The binder, a nanobody, covers a patch of helix, strand and loop on a DNA-binding response regulator from Eubacteriales. One helix presents a mixture of greasy and polar side chains, while a neighbouring strand, loop and second helix offer a largely hydrophobic surface.

Target: MRSIVVSMQNMLLSEAVARTLAETGEFRVEQVLPGKTSDTFSLCRAMQADILLMEVSRLPAYTLENRLKLIACVRKVMPSCKFVLLCDENVDPELAHRVMIVRQDRLIDAFLYASVTHAYLTAALDAL

Starting nanobody: QVQLVESGGGSVQPGESLRLSCQASGRTSSLDLMAWYRQAPGKQRELVARISIGGFTNYGDSAWGRFTISRDNTRNTVYLQMTSLNVEDTAVYYCNGLDFRRPILIDPKDYWGRGTQVTVSS

In silico complex, binder last:
């Protein structure tokens, strides 16, 4: 059973993702509360997270730049942790293209669009 | 499968310009990312420029301000306009294409051309 930390700006999305993954019986899921993004590093360590799944947006706590800085910190102490970004390609296609480049540069392990289905979400994370 | 074919390389003098082209074949839709890399003798391959299907560009340090990448999605072709060429730009230039196949966004398909030689000498 793999542990996953989920950090989303949208709390309904965070709860839906956490429920979907927990219902598989394959994941132990912990959510970072909105406004508590500074807790993400310590939560990853406490859980020995196998995967860190994070939403990116234009809001200051959720920018691609800040998420990448966090990833660099987590990678230094947890080199086997996998990193997945989620973005809304319909709302912000420029940000979605930047995430694609970040994946090509291998700074993250995967990315997801907000239009992801439950089945695709679980399949993509299982493949990591 | 996708094949990438570069053209437009050659020999020029310092200060001159060249335009490279790369045409993708064997696919009906455009690749998610297309790029130019170069490799000078005795050096590692380095990014020159990259462009997404939506037109977002990214430039390597050596190309910034002198080179321009563009693409024509209807022809599946990417271009590199090089200006103010100098001797340090002498290299084999490679076209690269990347396909982030849905629904699997984890393991993209990577394609490389055979390269085209650019030589800048007096």

Residues are numbered sequentially along each chain, not by an antibody scheme. All structures and binding effects here are computed rather than measured, and may be mistaken. Each variant is built on the baseline, the best design so far.

## Variant 1: L33→H

L33, in the binder's CDR1, lies against target M100, I101 and Q104. The variant is predicted to be a worse binder. It has no reliable modelled pose; a polar imidazole probably suits the methionine and isoleucine less well than leucine does.

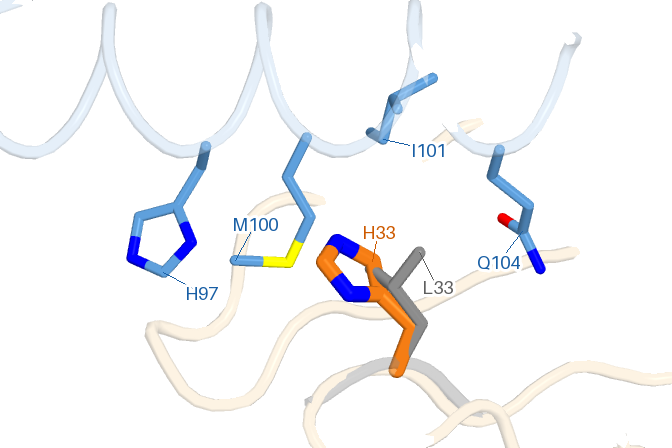
L33→H laid onto the baseline pose near target H97, M100, I101 and Q104, with the old side chain gray, the new one orange and target residues blue. Here and below, any dashes link polar atoms that lie close in one sampled model; the text follows the consensus of the predictions, so the two can differ.

## Variant 2: F56→Y

F56, in CDR2, rests against target E94 and H97. The edit is a predicted gain for binding and enters the baseline. The tyrosine keeps E94 and trades H97 for R98 and I101, while binder L105 gains target Y113. A hydroxyl-bearing ring plausibly suits this partly charged stretch of helix, although no new hydrogen bond appears.

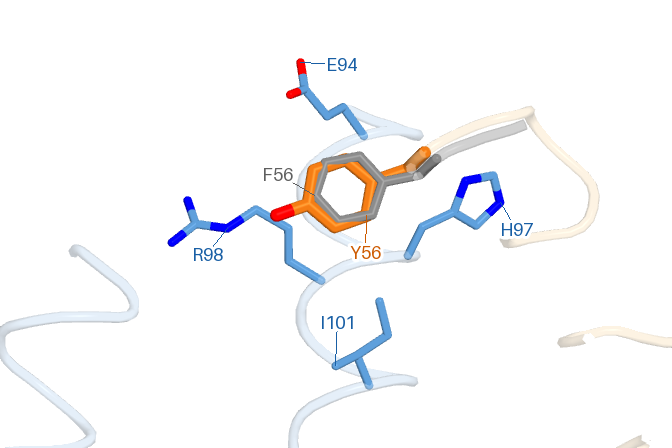
F56→Y with target E94, H97, R98 and I101.

## Variant 3: F100→Y, I104→R, I106→P

In CDR3, F100 contacts target M100, R103 and F111. The backbone of I104 hydrogen-bonds to target Y120, and that of I106 to target R103, with the I106 side chain against A110, A124 and L128. Predicted binding weakens relative to the baseline. The pose is uncertain and no edit can be singled out, but added polarity and a proline's constrained backbone could each disturb this hydrophobic contact.

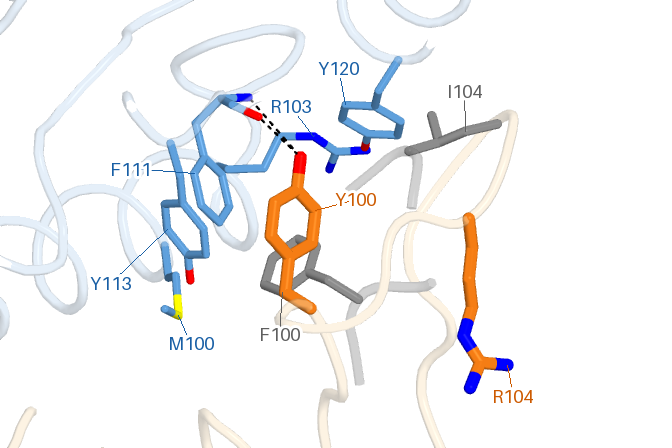
F100→Y and I104→R with target M100, R103, F111, Y113 and Y120.

## Variant 4: P103→D

Binder P103 sits against target Y120 and hydrogen-bonds to it through the backbone. The edit sharply decreases predicted affinity, leaving no dependable pose. Aspartate probably costs the loop both rigidity and a nonpolar partner for the aromatic ring.

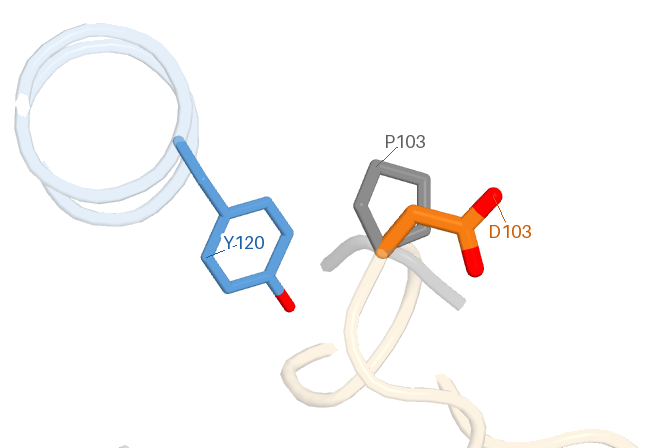
P103→D beside target Y120.

## Variant 5: F100→P, L105→R

Binder F100 meets target M100, R103 and F111; binder L105 touches F111 and Y113 and makes a backbone hydrogen bond to Y120. The prediction is a much worse binder, with no settled pose. Losing the ring or bringing a charge among the aromatics could be responsible.

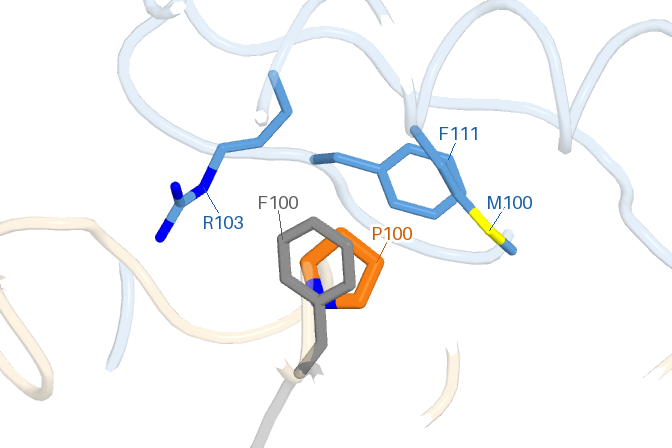
F100→P with target M100, R103 and F111.

## Variant 6: D32→Y, L33→A, L98→Y

Binder D32 touches target M100, L33 spans M100, I101 and Q104, and L98 in CDR3 leans on Q104. Together the edits are a large predicted loss for binding. No trustworthy pose emerges. Alanine may leave a gap, or the tyrosines may crowd the helix.

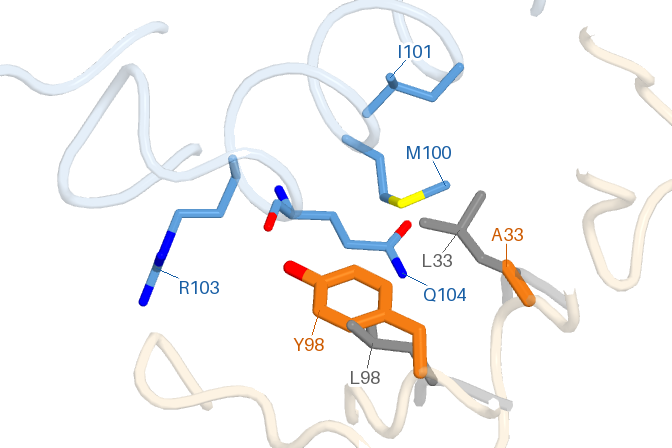
L33→A and L98→Y with target M100, I101, R103 and Q104.

## Variant 7: R101→P, P108→F

In CDR3, R101 has no lasting target contact, and P108 only grazes target R103. Predicted binding improves on the baseline, and both edits are kept. Binder F108 reaches target R103, Q104 and R106, where an aromatic face may favor the long arginine side chains. Binder P101 still makes no steady contact but may stiffen the loop, so the credit cannot be divided.

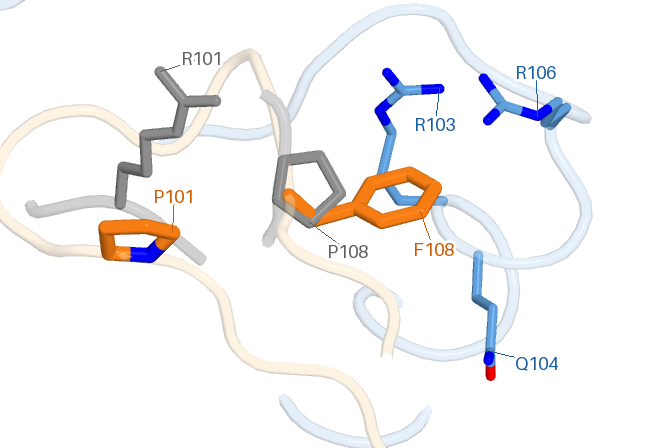
P108→F and R101→P with target R103, Q104 and R106.

## Variant 8: L98→P

Binder L98 lies against target Q104. This edit greatly decreases predicted affinity, and the binder cannot be placed with confidence. Proline restricts the backbone near the start of CDR3, which the loop in its present sequence may not accommodate.

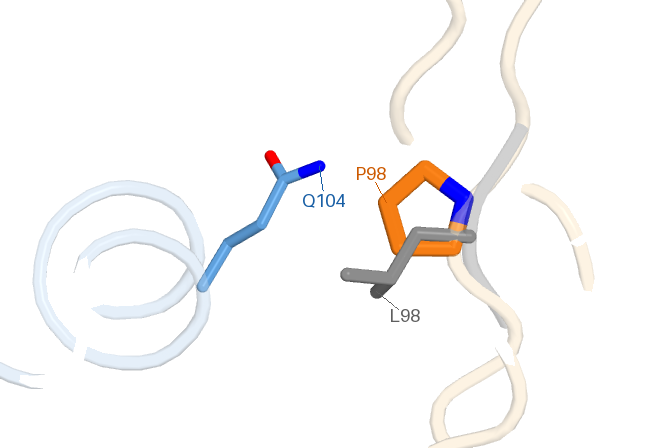
L98→P beside target Q104.

## Variant 9: L33→I, L98→F

Binder L33 contacts target M100, I101 and Q104, the last shared with binder L98. The pair is predicted to make a worse binder. Both new residues keep those partners, and binder I106 gains target A127. However, binder Y56 loses target E94, L105 loses Y113 and F108 loses Q104. The altered shapes seem to shift the fit elsewhere.

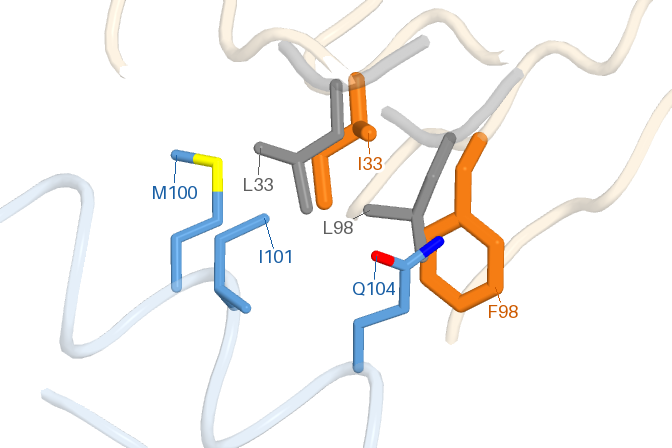
L33→I and L98→F with target M100, I101 and Q104.

## Variant 10: N96→L, F100→A, L105→M

Binder N96 hydrogen-bonds to target Q104, while F100 and L105 cover the patch around target F111. The modelled result is a heavy loss for binding, without a credible pose. Leucine cannot make asparagine's side-chain hydrogen bond and alanine removes a broad ring; either could matter, as could the methionine.

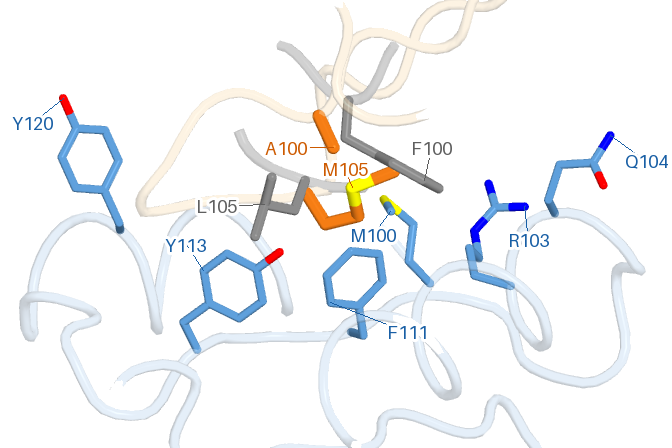
L105→M and F100→A with target M100, R103, Q104, F111, Y113 and Y120.

## Variant 11: G54→S, L98→Y

G54, in CDR2, just brushes target H97, and binder L98 contacts target Q104. Predicted binding falls far below the baseline, and the pose is unresolved. Tyrosine at 98 again accompanies a loss, hinting at limited room, though CDR2 may also need glycine's flexibility.

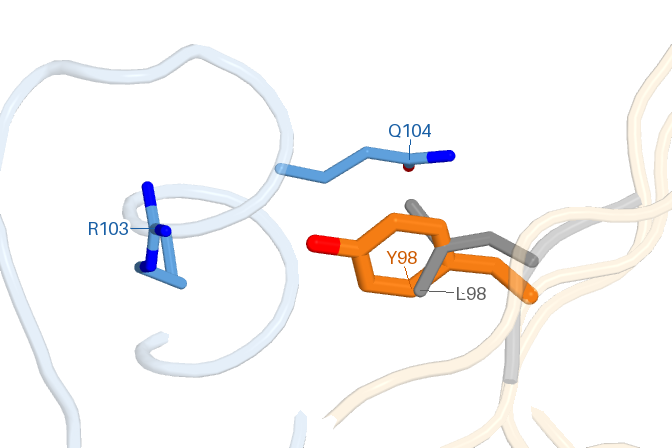
L98→Y with target R103 and Q104.

## Variant 12: S52→L, F100→M, I104→L

Binder S52 touches and hydrogen-bonds to target H97. Binder F100 contacts target M100, R103 and F111, and binder I104 contacts Y120. These edits steeply decrease predicted affinity and yield no reliable pose. The loss of serine's hydroxyl or of the aromatic ring is a plausible cause, but neither is isolated.

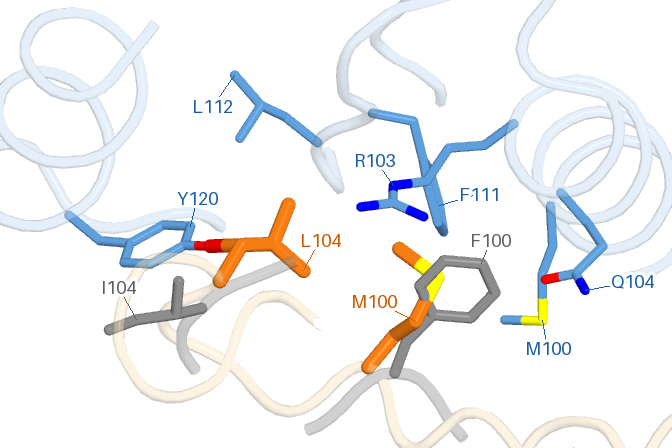
F100→M and I104→L with target M100, R103, Q104, F111, L112 and Y120.

## Variant 13: R50→L

R50, in CDR2, lies along target I101, hydrogen-bonds to Q104 and forms a salt bridge with D105. The variant is expected to be a far worse binder, and its placement is uncertain. Leucine can supply nonpolar contact but neither polar interaction, which probably explains the drop.

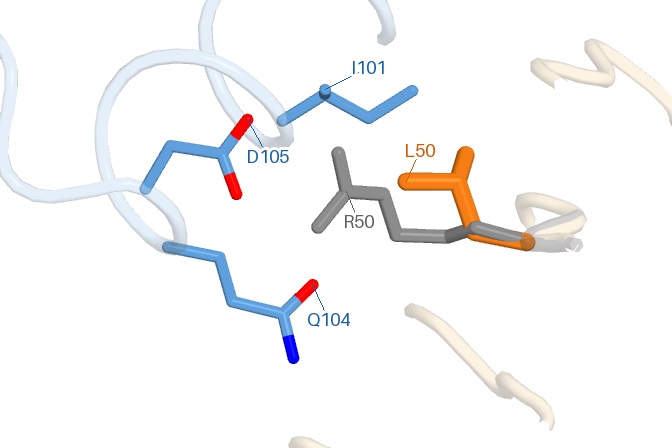
R50→L laid onto the baseline pose near target I101, Q104 and D105.

## Variant 14: S52→R

Binder S52 makes its short hydrogen bond to target H97. The edit is a major predicted loss for binding, with no convincing pose. Arginine can also donate hydrogen bonds, so its bulk or charge is the likely problem. This position seems to favor a small residue, consistent with variant 12.

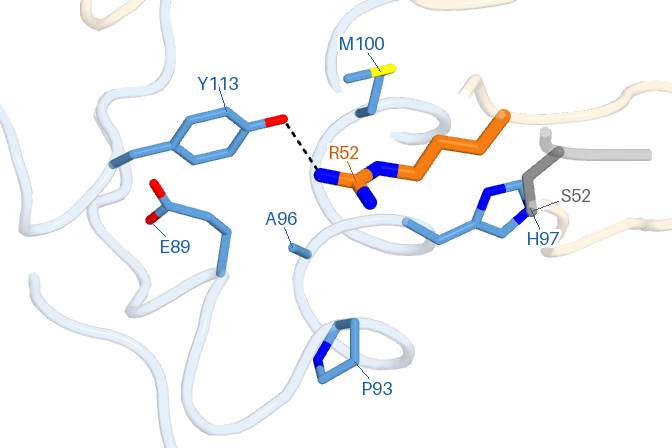
S52→R with target E89, P93, A96, H97, M100 and Y113.

## Variant 15: L98→P, L105→V, D110→E

Binder L98 contacts target Q104, which binder D110 scarcely reaches. Binder L105 touches target F111 and Y113, with a backbone hydrogen bond to Y120. Predicted binding improves relative to the baseline, and all three edits are kept.

Binder P98 retains target Q104, and the longer E110 hydrogen-bonds to it. Binder V105 keeps both aromatic neighbours, and its backbone now bonds to that of target F111 in place of Y120. Binder P103 gains a backbone-to-backbone bond with target Y113 and contact with V116, while binder R102 meets Y113. Binder L33 gives up target Q104, and F100 gives up R103. CDR3 appears to reseat along the target's backbone. Since L98→P alone was strongly unfavorable, its effect evidently depends on the accompanying edits.

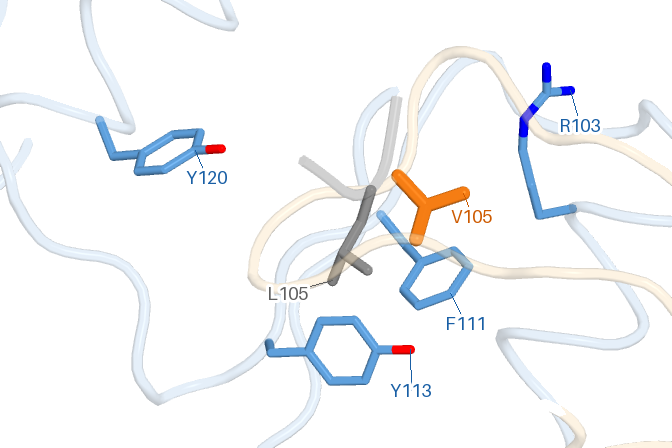
L105→V with target R103, F111, Y113 and Y120.

## What the target asks of a binder

The best design is variant 15, carrying F56→Y, L98→P, R101→P, L105→V, P108→F and D110→E. It is predicted to bind far better than the start, with moderate confidence in the modelled interface.

Final nanobody: QVQLVESGGGSVQPGESLRLSCQASGRTSSLDLMAWYRQAPGKQRELVARISIGGYTNYGDSAWGRFTISRDNTRNTVYLQMTSLNVEDTAVYYCNGPDFPRPIVIDFKEYWGRGTQVTVSS

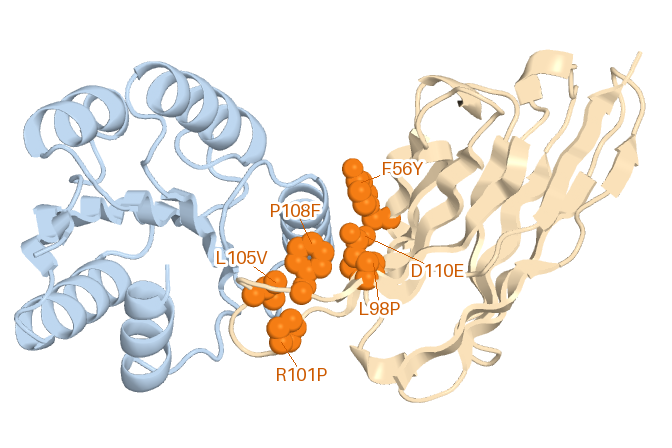
The final complex, with the target pale blue, the binder pale orange and the side chains that differ from the start as orange spheres.

Along the target helix from E94 to D105, the predictions favor binder tyrosine at 56, a small hydrogen-bonding serine at 52 for H97, leucine at 33 for M100 and I101, and arginine at 50 for Q104 and D105. Binder N96 and E110 supply further hydrogen bonds to target Q104, and F108 covers target R103.

Across the target surface from F111 to L128, they favor a hydrophobic CDR3 with backbone hydrogen bonds to F111 and Y113: phenylalanine at 100, proline at 103 and aliphatic residues at 104 to 106. Every replacement of binder F100 accompanies a predicted loss, though always alongside other edits.

The predictions disfavor charge at binder 103, and less certainly at 104 and 105, as well as histidine at 33, bulk at 52, aromatics at 98 and removal of R50. Proline at 98 is favored only in company with V105 and E110.